# Tuning a helical minibinder against a hemerythrin domain

The starting design is a 92-residue helical minibinder that finds no well-defined seat on its target, a hemerythrin HHE cation binding domain protein from Myxococcota. Every structure and binding outcome described here is computed rather than measured.

Target sequence: MDTIYDALKQDHRELEELMTKLVETEGDSEERAKLFEDFSELLEKHSHAEERAFYSKVLARPETRGKTAHGVKEHCEAAELLDELKETERSSPGWLHKMKKLREDVKHHIDEEENELFPKAKTVLSAEQAQQIGNSFKKEKRVEDAG

Starting binder: NKLYYIEKILQKLAENPDAFFRFARKFMKIVKIMEIDDDGYEDLFDEYIEKAAKQIEKKNDDDDIDDDEALKILDKVMDKELKKAEKKKKKQ

In silico complex, binder last:
Amino acid sequence: MDTIYDALKQDHRELEELMTKLVETEGDSEERAKLFEDFSELLEKHSHAEERAFYSKVLARPETRGKTAHGVKEHCEAAELLDELKETERSSPGWLHKMKKLREDVKHHIDEEENELFPKAKTVLSAEQAQQIGNSFKKEKRVEDAG
Amino acid sequence: NKLYYIEKILQKLAENPDAFFRFARKFMKIVKIMEIDDDGYEDLFDEYIEKAAKQIEKKNDDDDIDDDEALKILDKVMDKELKKAEKKKKKQ
């Protein structure tokens, strides 16, 4: 059974692929619009489900509290930049510049999670707890789909 | 008994994703307004939980505090701290 770490990493790879494709698009193409919609939905669903299912469990522990708080901060910063992108003309040079900045921020966030938060979380969560949290994460993402 | 209430608040946040989400969003608004750096997050988090625990302890002559009361007190602490942060920003 997949753990929360496996589920989050799977989303991380999908987010990374979408961002790479996005910065390679030109102007206000149909391709850019569709990729951005897909990226926006995944990023928002991932971040919200992660906070509800995973961060809520590890915030209570001193070993993970600092990195969890940083993760929430980075989710908020990414959401603000995503909102700015939604209000910027996709054909403008400023849109691509902001999208590249968002990509850098999200890649940094992913790196901190996988290399710093996850190792710390493994010291305070059992394998069974990590599997249960993984199941909860997938359920929370399905709730976000219905909204 | 302050430690007991600290642990109870943290446990209730872990058990209630909606309450955690409300707390996390208010906390991050304050962090942004006050420009708290990477080193200050844990101290600020602990400060707010301790403030809520102190208020719960002060009310504890009525026996057990119910789960809704503990989280309501945390919400009030976070609202008050957010107002303080907003006033400080206006003076800058």

Each trial applies one or more swaps to the reference, the best design so far.

## Trial 1: P17G

Binder Pro17 lies in helix 2, and without a reliable pose it has no assignable contacts. The swap comes out ahead in the prediction and becomes the reference. Gly17 only grazes target Arg52, so the benefit probably comes from freeing the backbone or making room.

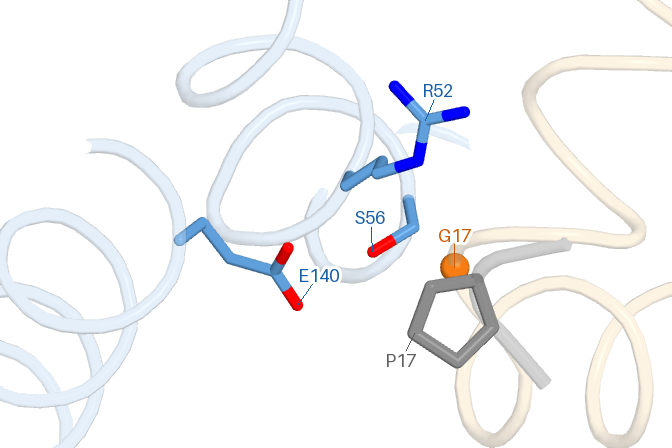
P17G near target Arg52, Ser56 and Glu140, with the old side chain gray, the new one orange and target residues blue. Only one of the repeated predictions is pictured each time, with dashes for its possible hydrogen bonds; the text counts only contacts that most of the models share.

## Trial 2: F45A

Phe45, in binder helix 3, rests against target Leu59 and Arg65. Predicted affinity hardly moves, and the reference stays. Alanine makes no lasting contact, which suggests the ring contributes little here.

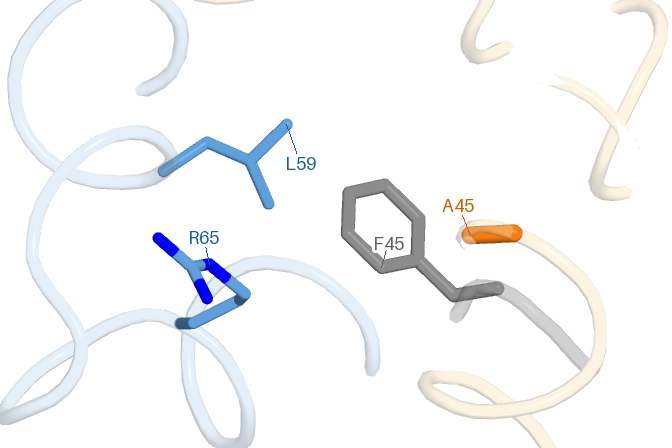
F45A beside target Leu59 and Arg65.

## Trial 3: A14E

Ala14, in binder helix 1, brushes target Ser56, Lys57 and Ala60. The prediction is essentially level, so the swap is not kept. Glu14 leans on Lys57 and makes a backbone hydrogen bond with it, but forms no salt bridge to exploit its charge.

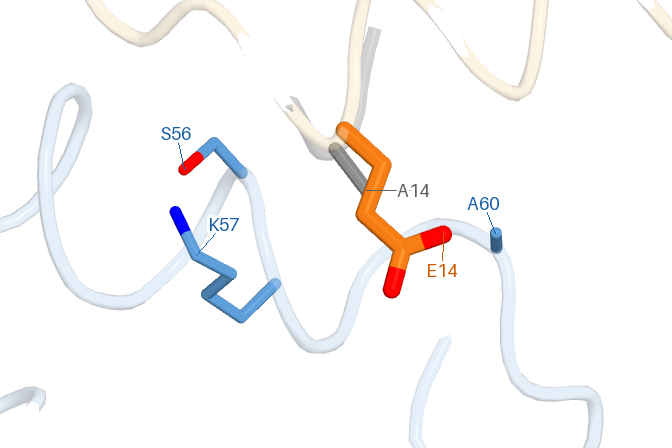
A14E with target Ser56, Lys57 and Ala60.

## Trial 4: G17A

Binder Gly17 just reaches target Arg52. Adding a methyl group is predicted to diminish binding. Ala17 presses more fully against Arg52, so space or backbone freedom may matter more than contact.

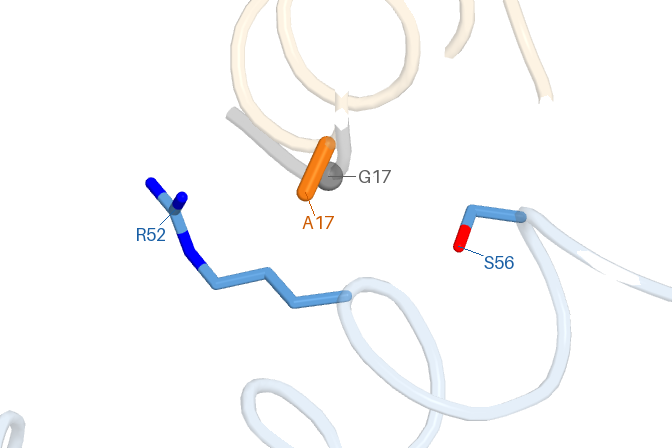
G17A near target Arg52 and Ser56.

## Trial 5: G17Q

Glutamine puts a long polar side chain where the binder's glycine skims target Arg52. Predicted affinity falls. The binder no longer docks convincingly, consistent with little room at this spot.

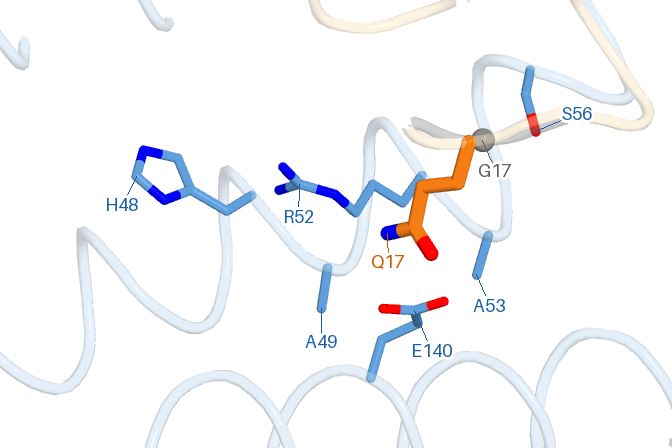
G17Q laid onto the reference pose, with target His48, Arg52 and Ser56.

## Trial 6: R25Y

Arg25, in binder helix 2, forms a salt bridge with target Glu51 and lies against Cys76. Tyrosine comes out far behind in the prediction. The pose becomes uncertain, plausibly because a neutral ring cannot replace the charge pair.

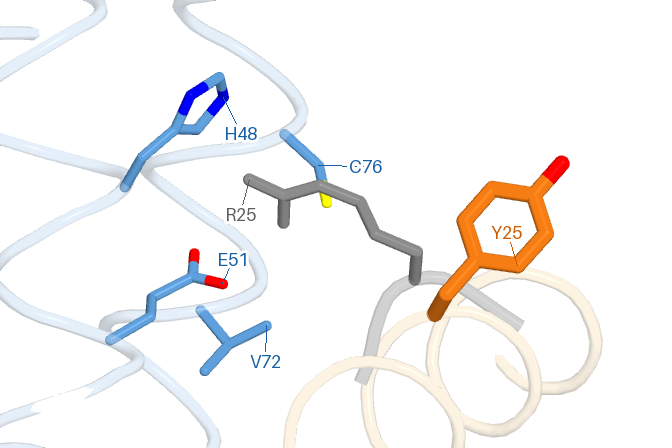
R25Y among target His48, Glu51, Val72 and Cys76.

## Trial 7: F20V

Phe20, in binder helix 2, nestles among target Glu51, Tyr55, Ser56 and Leu59. With valine, predicted affinity falls. No dependable pose remains, and the short, branched side chain probably leaves this patch uncovered.

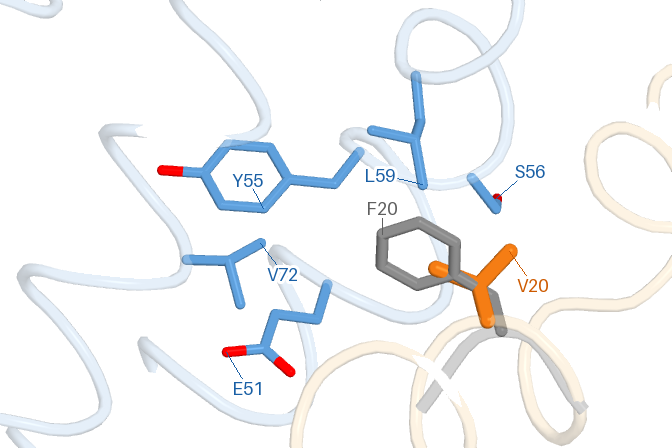
F20V facing target Glu51, Tyr55, Ser56 and Leu59.

## Trial 8: F20L

Leucine, a longer aliphatic residue, takes the place of the same binder ring against target Tyr55 and its neighbours. It too is predicted to diminish binding. The docking is again unresolved, suggesting that hydrophobicity cannot substitute for a flat shape.

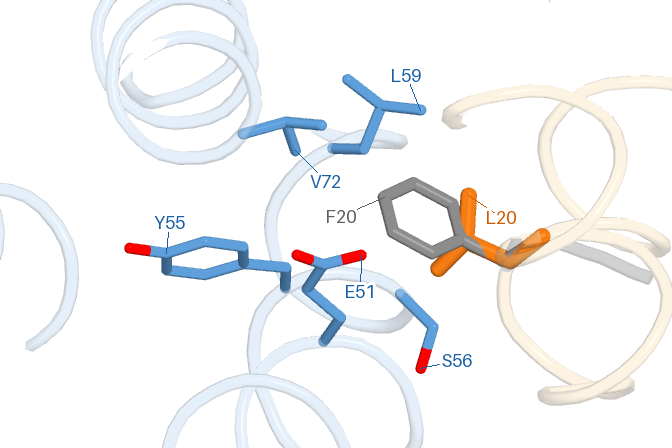
F20L laid onto the reference pose, with target Glu51, Tyr55, Ser56 and Leu59.

## Trial 9: A14Y

Tyrosine replaces binder Ala14, which lightly touches target Ser56, Lys57 and Ala60. The variant comes out behind in the prediction. Tyr14 lies against Lys57 and Ala60, with a backbone hydrogen bond to Lys57, while binder Tyr41 gains hydrogen bonds to target His70. These added contacts leave the decline unexplained.

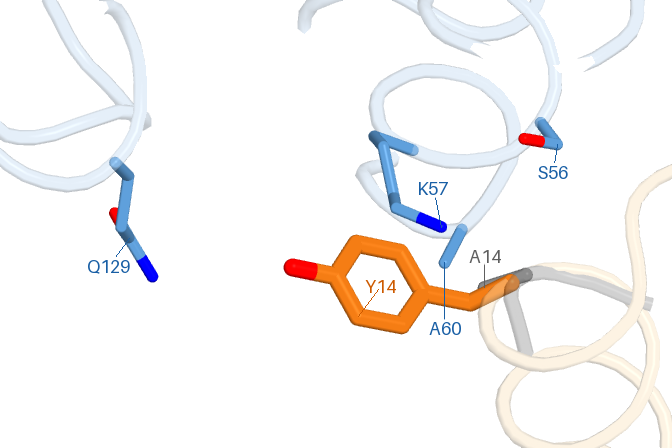
A14Y with target Ser56, Lys57 and Ala60.

## Trial 10: G17N

Asparagine stands in for binder Gly17 at the fringe of target Arg52. Predicted affinity drops, and the pose loses definition. Glycine has now outperformed proline, alanine, glutamine and asparagine, pointing to a need for clearance or an unusual backbone conformation.

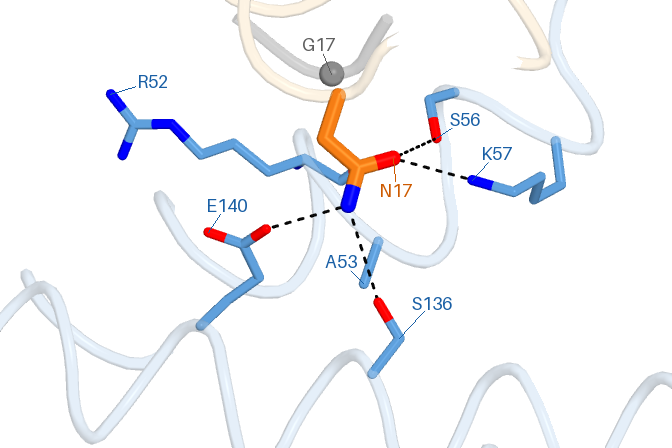
G17N near target Arg52, Ala53, Ser56 and Lys57.

## Trial 11: A24M/D46N

In the binder, Ala24 of helix 2 touches target Val72, while Asp46 of helix 3 has no consistent partner. The pair is predicted to boost binding and becomes the reference.

Met24 reaches target Ala69 as well as Val72, Asn46 hydrogen-bonds to target Arg65, and binder Glu42 gains a salt bridge with that arginine. Fuller nonpolar packing and the new polar contacts could each help, but their shares cannot be separated.

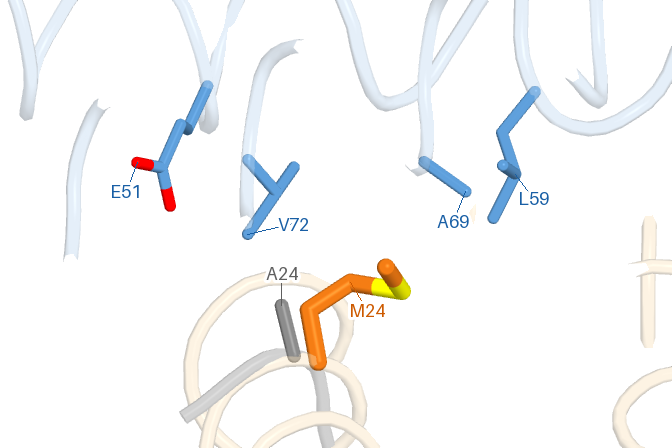
A24M among target Glu51, Leu59, Ala69 and Val72.

## Trial 12: L13T

Leu13, in binder helix 1, makes only glancing contact with target Ser56. Predicted affinity falls steeply with threonine. That contact survives and binder Met24 even picks up target Leu59, so the interface offers no clear explanation. Leucine may support the binder's own fold.

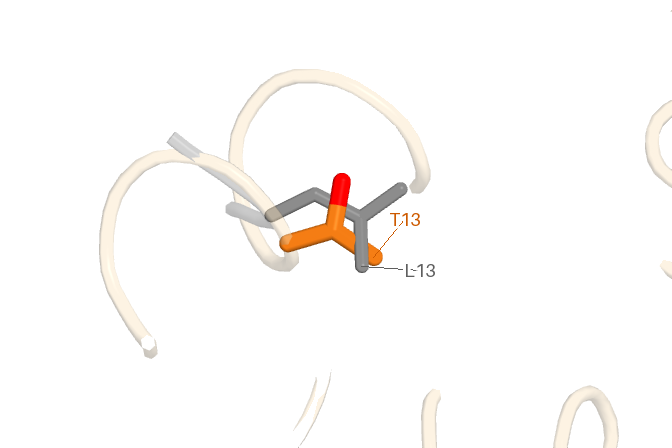
Close-up of L13T, with no target residue near enough to draw.

## Trial 13: L13A/G17A

Binder Leu13 and Gly17 skim target Ser56 and Arg52, respectively. The double swap comes out far behind in the prediction.

Ala13 loses touch with the target, Ala17 still grazes Arg52, and the pose shifts. Binder Leu10, Ala14 and Glu42 gain contacts with target Leu59, Ser56 and Gly66, in that order. However, Ala14 lets go of target Lys57, and binder Asp18 loses its salt bridge with Arg52. G17A was unfavorable alone, so both swaps may contribute.

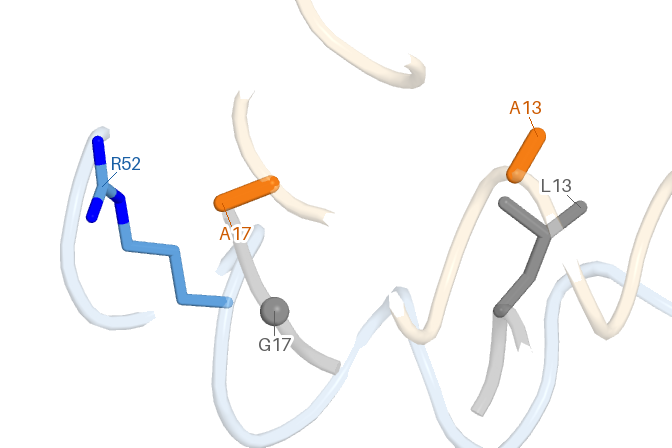
L13A/G17A with target Arg52.

## Trial 14: L13A

Here only binder Leu13, at the edge of target Ser56, becomes alanine. This alone is predicted to diminish binding severely.

Ala13 has no stable target contact, binder Ala14 trades its hydrogen bond and packing with target Lys57 for contact with Ser56, and binder Met28 leaves target Val72. Both smaller replacements for Leu13 fare badly, so its bulk probably keeps the binding helices aligned.

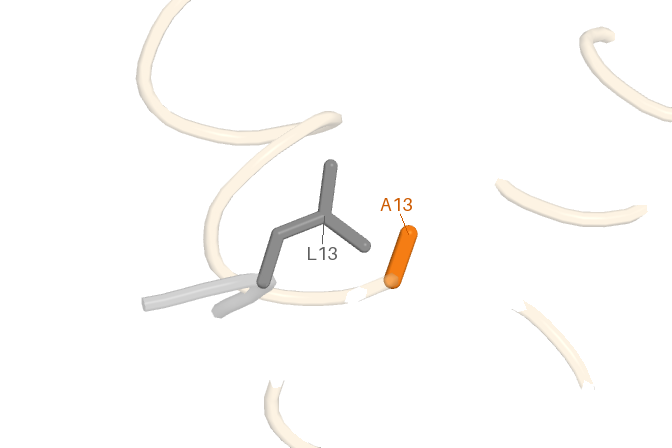
Close-up of L13A, with no target residue within drawing range.

## Trial 15: F20I

Isoleucine replaces binder Phe20 against target Glu51, Tyr55, Ser56 and Leu59. Predicted affinity falls sharply. As with valine and leucine, the binder has no settled placement, strengthening the case for a ring.

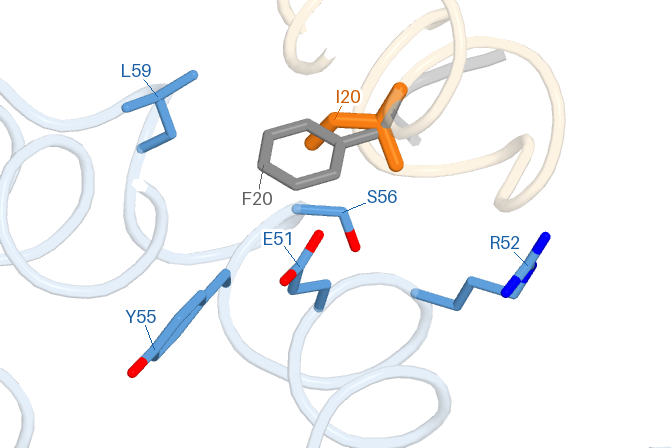
F20I laid onto the reference pose, with target Glu51, Arg52, Tyr55, Ser56 and Leu59.

## Trial 16: R25K/M28Y

In binder helix 2, Arg25 pairs with target Glu51 and touches Cys76, while Met28 spans target Ala69, Val72, Lys73 and Cys76. Together the swaps come out well behind in the prediction.

Lys25 holds no steady contact despite its charge. Tyr28 gives up Ala69 and Val72 to lie along Lys73, Cys76, Glu77 and Glu80, hydrogen-bonding to the last. Other contacts rearrange, with binder Glu42 losing its salt bridge to target Arg65. Losing the Glu51 pairing would fit the R25Y result, but the displaced packing at position 28 could matter too.

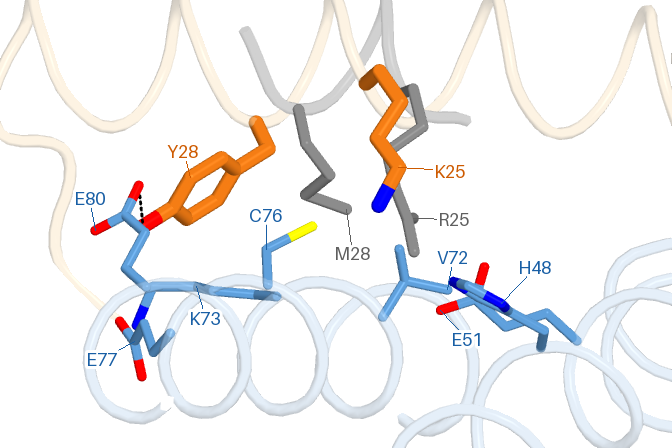
R25K/M28Y with target Glu51, Val72, Lys73, Cys76, Glu77 and Glu80.

## Trial 17: Y41L

Tyr41, in binder helix 3, lies against target Ala69, His70 and Lys73 and hydrogen-bonds to the lysine. Predicted affinity rises substantially, making this the reference.

Leu41 keeps those packing partners without the hydrogen bond. Binder Asp38 now meets His70, Met24 moves from Ala69 to target Leu59, and the salt bridge from binder Glu42 to target Arg65 disappears. The smaller side chain probably lets helix 3 settle more snugly.

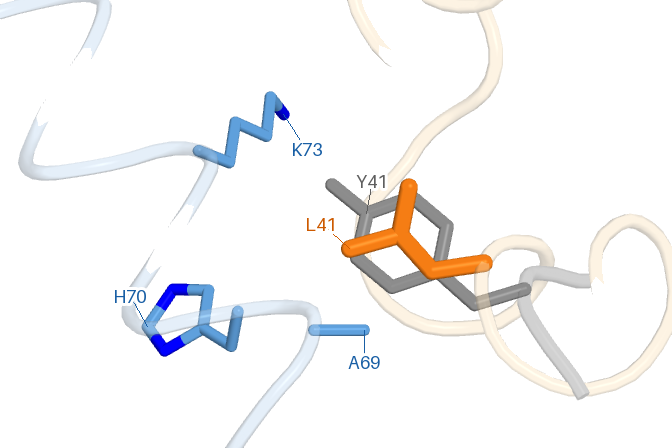
Y41L against target Ala69, His70 and Lys73.

## Trial 18: F20H/F21Y

Binder Phe20 covers target Glu51, Tyr55, Ser56 and Leu59, and neighbouring Phe21 meets target His48, Glu51 and Arg52. Predicted affinity is about unchanged, so the reference stands.

Both new rings preserve the packing. His20 adds a hydrogen bond to the Glu51 backbone and Tyr21 one to His48, perhaps only repaying the cost of burying polar groups. In this pairing at least, a polar ring serves at position 20.

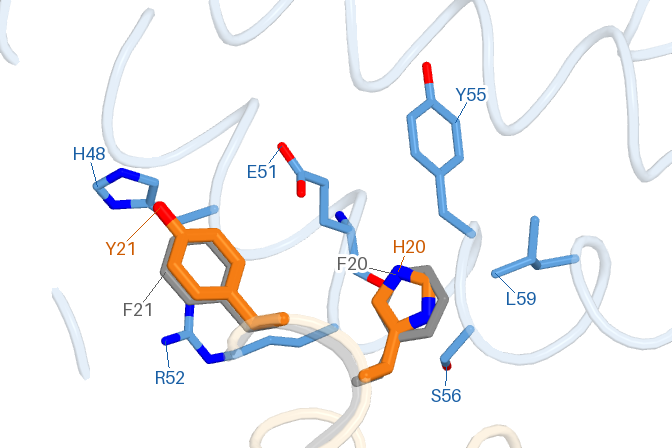
F20H/F21Y with target His48, Glu51, Arg52, Tyr55, Ser56 and Leu59.

## The final design and what the target wants

The best design carries P17G/A24M/Y41L/D46N. It comes out far ahead of the start in the prediction, with a confidently modelled interface.

Final binder: NKLYYIEKILQKLAENGDAFFRFMRKFMKIVKIMEIDDDGLEDLFNEYIEKAAKQIEKKNDDDDIDDDEALKILDKVMDKELKKAEKKKKKQ

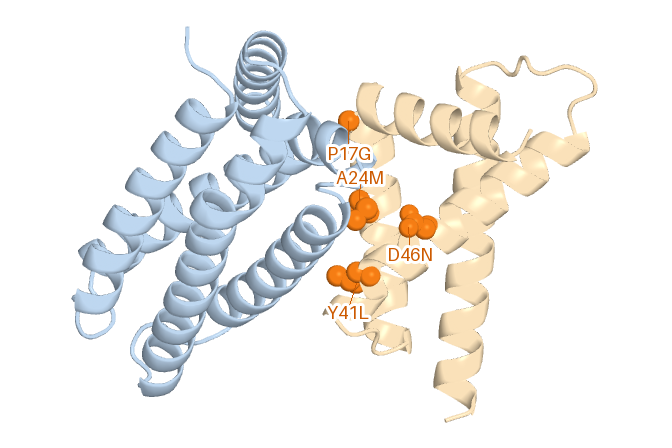
The final complex, with the target pale blue, the binder pale orange and side chains that differ from the start as orange spheres.

The predictions favor a binder whose helix 2 carries the center of the interface. It needs glycine at 17 beside target Arg52, a flat ring at 20 over Tyr55 and Leu59, and arginine at 25 to pair with Glu51. An aromatic residue at 21 meets target His48 and Arg52, while flexible methionines at 24 and 28 cover the surface around Val72. Binder Asp18 and Lys32 form flanking salt bridges with target Arg52 and Glu80, though neither was varied.

On helix 3, the predictions favor compact leucine over tyrosine at 41, against target Ala69, His70 and Lys73, with binder Asp38 engaging the latter two. Binder Asn46 hydrogen-bonds to target Arg65, although its separate value is unknown, and the ring at 45 appeared dispensable when tested. On helix 1, Leu13 should stay, and alanine suffices at 14 beside target Lys57.

The swaps to avoid are side chains at 17, aliphatic residues at 20, smaller residues at 13 and tyrosine at 14 or 25. Across these predictions, shape and fit appear to count for more than extra hydrogen bonds.